The target was a FeoA family protein from Eubacteriales.

Target sequence: MDASEAEALERRRRKRLHSEEIIMKLYEGEIGTTYIVYSVMVKDAITRRLEALGVNEQTPVTLMNKKGSGTVIIKVRGTRLALGKRISEGIEIREAVKHE

Starting minibinder sequence: DEEIIEDALEAIVDFLQNGGKATKKEARHYVRALRKALKVLRPTYRIVVFDVDPNDVPDDYRVTKRLLRRVLREAAKNQ

A model of the two together, with the target as the first chain:
């Protein structure tokens, strides 16, 4: 049962990697790197505010800094957003397509 | 100066996450960080702070100076 569940979970991760690159939590990102928002799983009111600022699925965000409190600072469309721990924990990102 | 702004943003988030409460030591730290940020803040800076808040935050998130002053006043009450 545990092994079967682990196998299914790993299969889903591989399927996501096939269609998109590695998906990670916002706070796992590298400072200075631009990512694509994969999901926003926070309260509806916060989601609407983030969308109004350009933070929604498939939009680029740049990770500016991570603070020891769990606060993450991102830049979107020229605006710096400070996201508290509970909000930053609710956001997943993926690597952006690189230009060569 | 970017680090000064970022430290103030962390202080704002920490303060708001605690429901606007702080020990005297924490309040001194927050006030110091916020005052530094206000001295270097330029009109071209656009910052918005998001925290877990059961109420909506309907005000202009793009106006950073008013936000910093408001949080500074609240933090100073805890000194």
């Amino acid at each position: 049962m545990d092994a079967s569940e682990a196998e299914a979970l790993e299969r889903r991760r591989r399927k996501r990697l096939h269609s998109e690159e590695i998906i990670m939590k916002l706070y796992e990102g590298e400072i200075g790197t631009t990512y694509i928002v994969y999901s926003v799983m926070v309260k509806d009111a916060i989601t609407r505010r983030l969308e109004a600022l350009g933070v929604n699925e498939q939009t680029p965000v740049t990770l500016m800094n991570k603070k020891g409190s769990g606060t993450v600072i991102i830049k979107v469309r020229g605006t710096r957003l400070a996201l508290g721990k509970r909000i930053s924990e609710g956001i997943e990102i993926r690597e952006a397509v690189k230009h060569e | 100066d970017e680090e000064i702004i970022e430290d103030a943003l962390e202080a704002i988030v920490d303060f708001l996450q605690n429901g606007g409460k702080a020990t005297k030591k924490e309040a001194r730290h927050y006030v110091r960080a916020l005052r530094k940020a206000l001295k270097v803040l330029r009109p071209t800076y656009r910052i918005v702070v998001f925290d877990v808040d059961p109420n909506d935050v309907p005000d202009d998130y793009r106006v950073t100076k008013r936000l910093l002053r408001r949080v500074l006043r609240e933090a100073a009450k805890n000194q």

All structures here were computed rather than measured, so every effect on binding is a prediction.

Trial 1 tested E6V, in the binder's first helix, and was predicted to weaken binding. Binder Glu6 had hydrogen-bonded to target Asn65 and rested against Asn65 and Ile73. With valine, no reliable bound arrangement emerged. A short, nonpolar side chain cannot supply that hydrogen bond, which may explain the loss. The starting design remained the template, the best design so far and the basis for the next substitution.

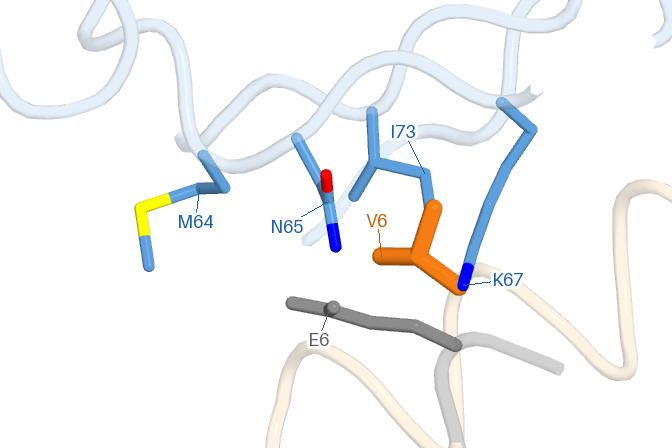
E6V laid onto the earlier pose, with the old side chain gray, the new one orange, and target Met64, Asn65, Lys67 and Ile73 blue. In every panel, a dashed line is a polar contact in that particular model; the text goes by what most predictions agree on, which may be fewer bonds.

Trial 2 made D60A in the binder's second strand, a substitution predicted to strengthen binding. Asp60 had made no lasting contact with the target, whereas Ala60 lay against target Arg49. The backbone of binder Val57 lost its hydrogen bond to that arginine. A small nonpolar group may have fitted better along the hydrocarbon portion of the arginine side chain. D60A was carried forward.

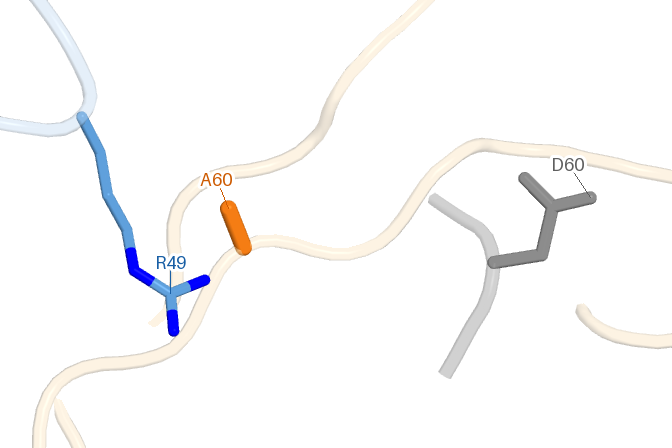
D60A beside target Arg49, with the old binder laid onto the new pose.

In trial 3, E6R in the first helix was predicted to destabilize the complex severely. The binder could no longer be placed with any certainty, so nothing could be said about what replaced the contacts of Glu6 with target Asn65 and Ile73. Arginine is longer and reverses the charge, probably a poor match for a target surface bearing Lys67 and Arg80. The template kept Glu6.

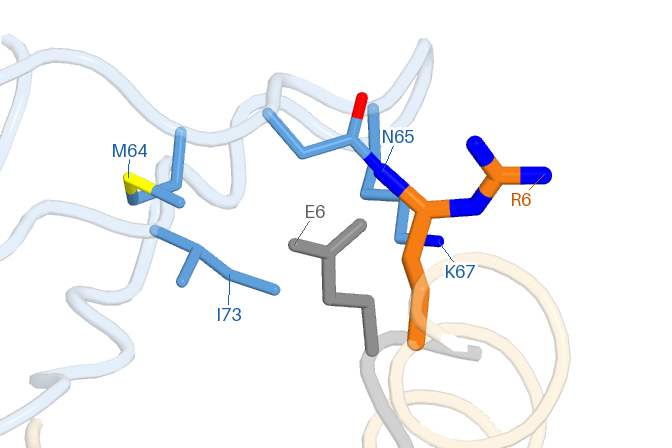
E6R with target Met64, Asn65, Lys67 and Ile73.

Trial 4 introduced E2L near the start of the first helix and was predicted to weaken binding greatly. Binder Glu2 had formed a salt bridge with target Arg80, and the leucine variant found no convincing position on the target. Leucine cannot pair with a charge, suggesting that the salt bridge helped anchor this end of the helix. The substitution was dropped.

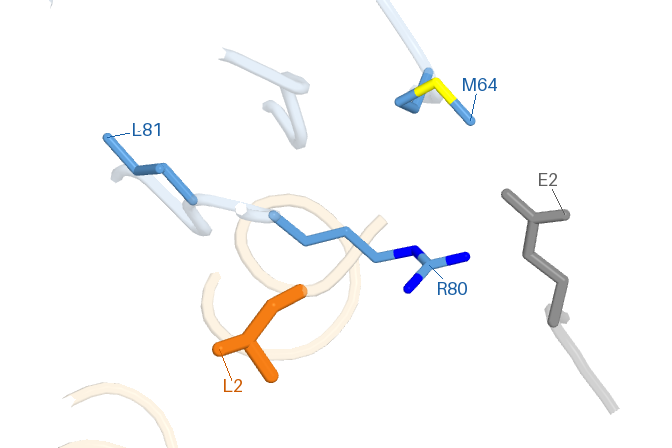
E2L laid onto the earlier pose, near target Met64, Arg80 and Leu81.

Trial 5, D14L farther along the first helix, was predicted to stabilize the complex. Binder Asp14 had hydrogen-bonded to target Ser69, and Leu14 packed against the same residue instead. Elsewhere, binder Asp56 gained a salt bridge to target Arg86, while binder Phe50 lost contact with target Ile87. Leucine favors a helix more than aspartate does, so the gain may have reflected helix stability as well as the new contacts. D14L joined the template.

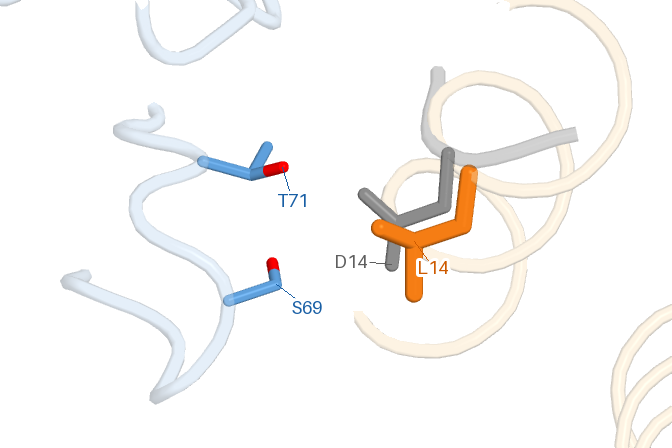
D14L with target Ser69 and Thr71.

Trial 6 placed V49L in the binder's first strand, and binding was predicted to weaken sharply. Val49 had only grazed target Ala82, yet the variant had no dependable binding mode. So slight a contact did not explain the result. The flanking binder residues, Val48 and Phe50, paired with a target strand through their backbones, and replacing a strand-favoring, beta-branched valine may have disturbed that pairing. Val49 was retained.

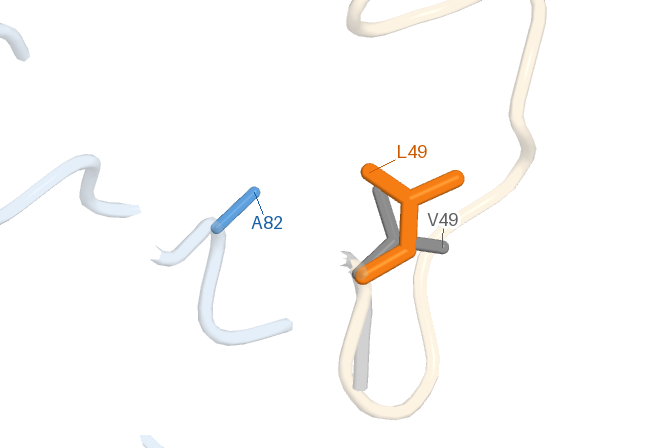
V49L beside target Ala82.

In trial 7, E6D in the first helix was predicted to strengthen binding. Binder Asp6 preserved the hydrogen bond to target Asn65 and the packing against Asn65 and Ile73, and added a salt bridge to target Arg80. Binder Glu2 now also leaned on Arg80, while binder Glu3 gained a hydrogen bond to target Asn65 and a salt bridge to Lys67. Keeping the charge on a shorter side chain apparently let the helix seat more closely. The template took on E6D.

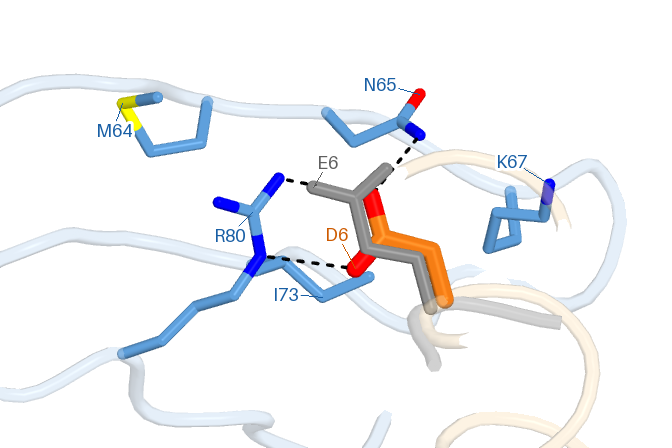
E6D among target Met64, Asn65, Lys67, Ile73 and Arg80.

Trial 8 tested D59K in the second strand and was predicted to leave binding about the same. Binder Asp59 had only brushed target Arg49 in this template, and Lys59 made no persistent contact. The position seemed too peripheral for even a charge reversal to matter. The template was unchanged.

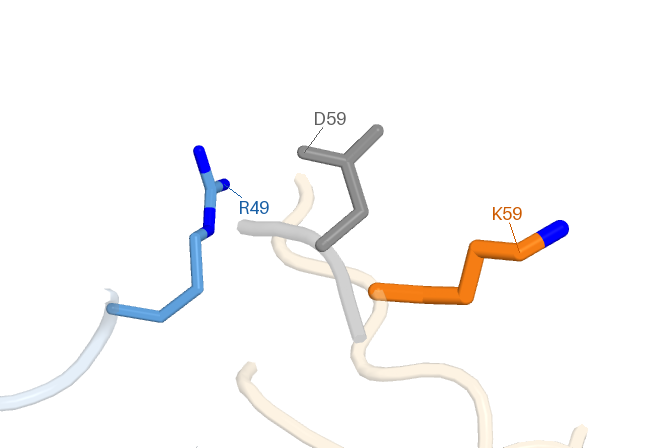
D59K beside target Arg49.

Trial 9 made E10R in the first helix, which was predicted to destabilize the complex greatly. Binder Glu10 had packed against target Lys67 and Ser69 and hydrogen-bonded to both the side chain and backbone of Ser69. The arginine variant gave no trustworthy bound structure. It probably could not reproduce those hydrogen bonds, and it would have brought a positive charge close to Lys67. Glu10 stayed.

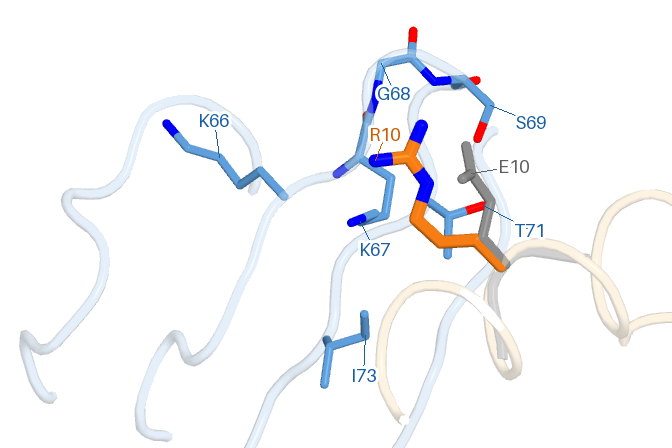
E10R laid onto the earlier pose, with target Lys66, Lys67, Gly68, Ser69, Thr71 and Ile73.

With D56G in the second strand, trial 10 was predicted to have little effect on the stability of the complex. In the current template, binder Asp56 lay against target Lys43 and formed a salt bridge with it. Gly56 scarcely reached the lysine, and binder Arg46 also lost a hydrogen bond to target Thr79. These interactions may have contributed little, as is common for polar contacts exposed to water. D56G was not kept.

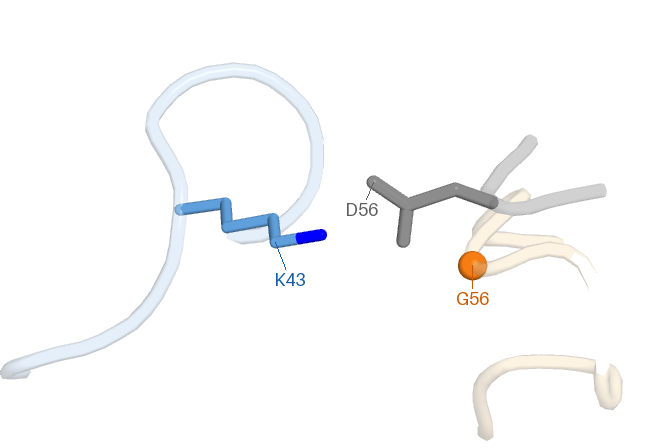
D56G beside target Lys43.

Trial 11 introduced D6N in the first helix and was predicted to weaken binding substantially. Binder Asn6 still packed against target Asn65 and Ile73, but lacked the aspartate's hydrogen bond to Asn65 and salt bridge to Arg80. Binder Glu2 stopped packing against Arg80, and binder Glu3 lost its bonds to target Asn65 and Lys67. Because asparagine is nearly the same size as aspartate, the comparison pointed to the charged carboxylate as the support for this network. The template retained Asp6.

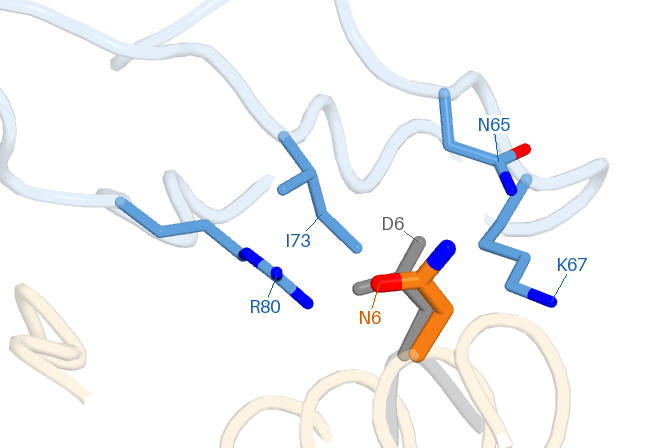
D6N with target Asn65, Lys67, Ile73 and Arg80.

In trial 12, E2Y in the first helix was predicted to destabilize the complex strongly. Binder Tyr2 lay against target Arg80 as Glu2 had, but without the salt bridge. Binder Glu3 lost its bonds to target Asn65 and Lys67, and binder Phe50 lost contact with target Ile46. Together with E2L, this suggested that the position needed a negative charge, for which neither aliphatic nor aromatic bulk could compensate. Glu2 was kept.

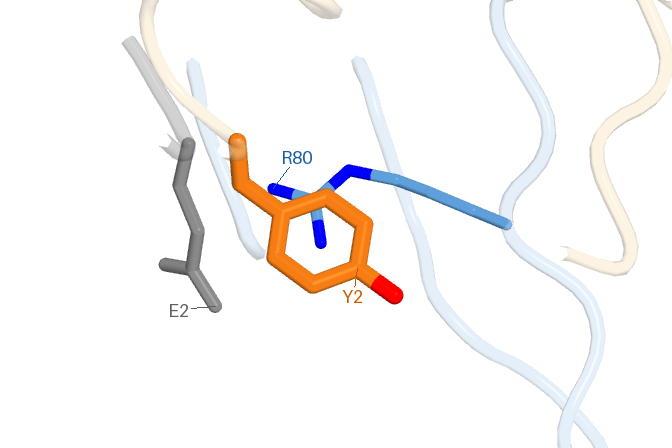
E2Y beside target Arg80.

Trial 13, V13L in the first helix, was predicted to make no appreciable difference to binding. Binder Val13 had lightly touched target Thr71, Ala82 and Gly84. Leu13 made firmer contact with Ala82, and binder Val52 settled against target Ile46 and Arg86. Why the added packing brought no benefit was not evident from the contacts. The template kept Val13.

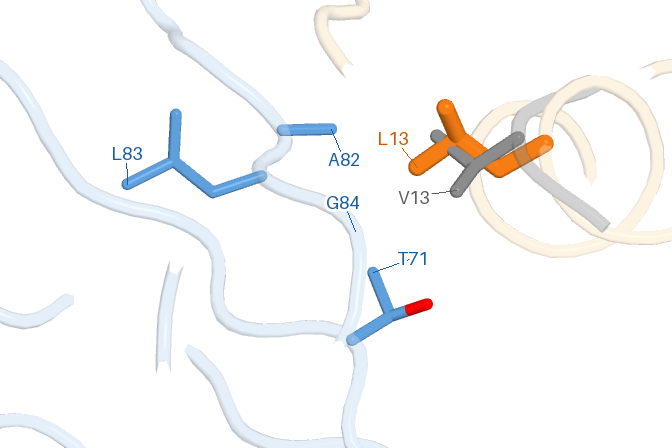
V13L with target Thr71, Ala82, Leu83 and Gly84.

Trial 14 tested D51L in the first strand and was predicted to stabilize the complex. Binder Asp51 had no consistent partner, and Leu51 only skimmed target Ile87. Its neighbor Val52, however, gained packing against target Ile46 and Arg86. Binder Glu10 lost its hydrogen bond to the backbone of target Ser69, and binder Asp56 no longer packed against target Lys43. The benefit may have been indirect, with removal of a charge letting the strand lie against a largely nonpolar patch. D51L was carried forward.

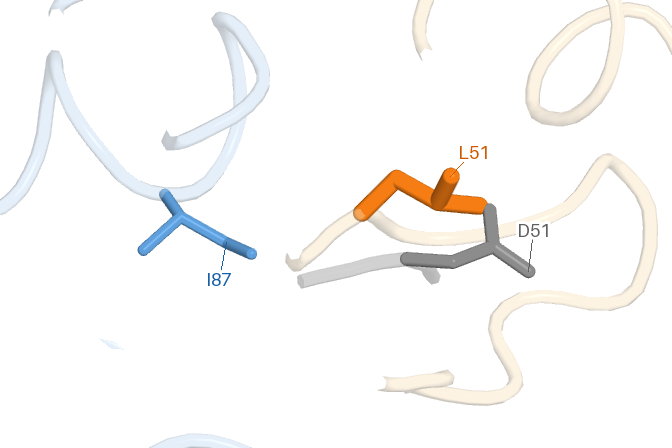
D51L beside target Ile87.

Trial 15 made R46V in the first strand, and binding was predicted to weaken greatly. Binder Arg46 had hydrogen-bonded to the backbone of target Arg77 and paired backbone to backbone with target Arg80. Val46 kept neither bond and made only glancing contact with target Thr79 and Arg80, while binder Val49 lost its packing against target Ala82. The long polar side chain may have held this end of the strand pairing in place. Arg46 remained.

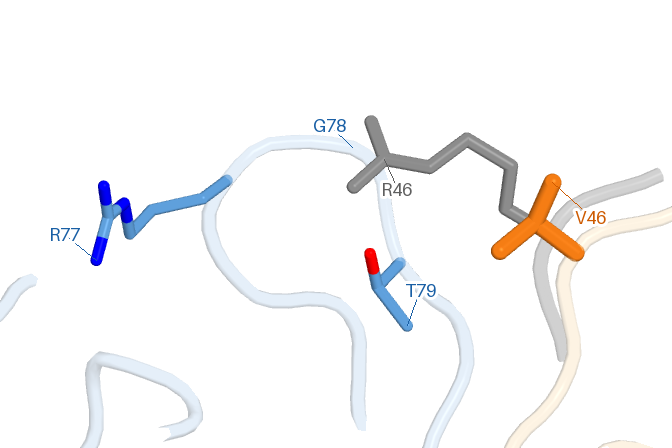
R46V with target Arg77, Gly78 and Thr79.

In trial 16, L14P in the first helix was predicted to destabilize the complex severely. Binder Pro14 lost the leucine's contact with target Ser69. Binder Glu10 also stopped packing there, and binder Glu3 and Asp6 lost contacts with target Asn65. New packing by binder Leu9, Arg46 and Val48 did not compensate. Proline lacks the amide hydrogen needed within a helix, so it probably distorted this binding face. The template kept Leu14.

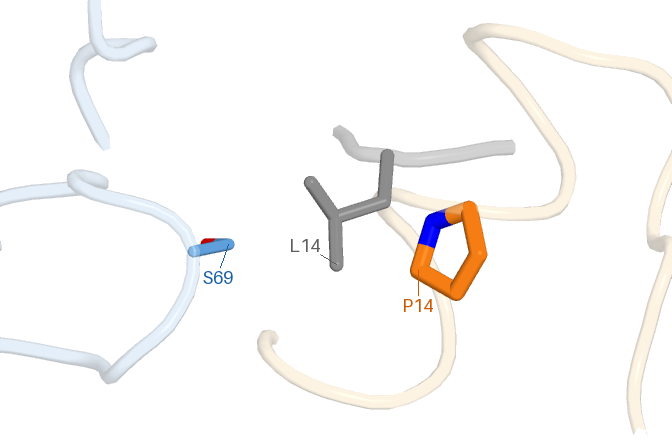
L14P beside target Ser69.

Trial 17 introduced V52E in the first strand and was predicted to leave binding essentially unchanged. Binder Val52 had packed against target Ile46, Arg86 and Ile87, whereas Glu52 lay against Lys43, Ile46 and Arg86. Among other shifts, binder Glu10 regained its hydrogen bond to the backbone of target Ser69, while binder Phe50 lost contact with Ile87 and binder Asp56 lost its salt bridge to Arg86. Gains and losses appeared to cancel, and V52E was not adopted.

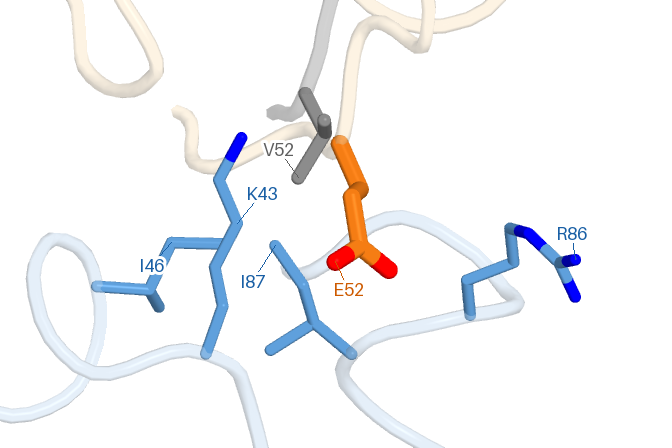
V52E with target Lys43, Ile46, Arg86 and Ile87.

The best design overall was the template from trial 14, carrying E6D, D14L, D51L and D60A. Together these substitutions were predicted to strengthen binding greatly over the start, and the modeled interface was well defined.

Final sequence: DEEIIDDALEAIVLFLQNGGKATKKEARHYVRALRKALKVLRPTYRIVVFLVDPNDVPDAYRVTKRLLRRVLREAAKNQ

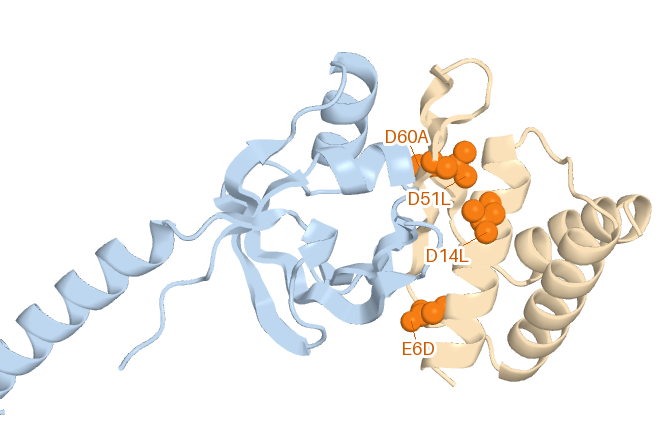
The whole final complex, with the target pale blue, the binder pale orange and the side chains that differ from the start as orange spheres.

The predictions favored a binder that presented an acidic helix face to target Asn65, Lys67, Ser69 and Arg80. This meant glutamate at binder positions 2 and 10 and a carboxylate at position 6, preferably the shorter aspartate, with Glu3 and Asp7 adding salt bridges to target Lys67. Leucine was the best residue tried at position 14.

They also favored a binder strand paired with the target backbone from Arg80 to Gly84, with arginine at position 46 and valine at 49. Binder Val48 and Phe50 supplied hydrophobic packing, the latter against target Ile46, Leu50, Leu53, Leu83 and Ile87, although neither was varied. Nonpolar residues were preferred over the unpartnered aspartates at binder positions 51 and 60, even though neither made firm contact in the final model. Positions 13, 52, 56 and 59 tolerated the substitutions tried. The changes to avoid, according to the predictions, were neutralizing or reversing the charges tested at positions 2, 6 and 10, putting proline within the helix, and replacing Arg46 with valine or Val49 with leucine in the pairing strand.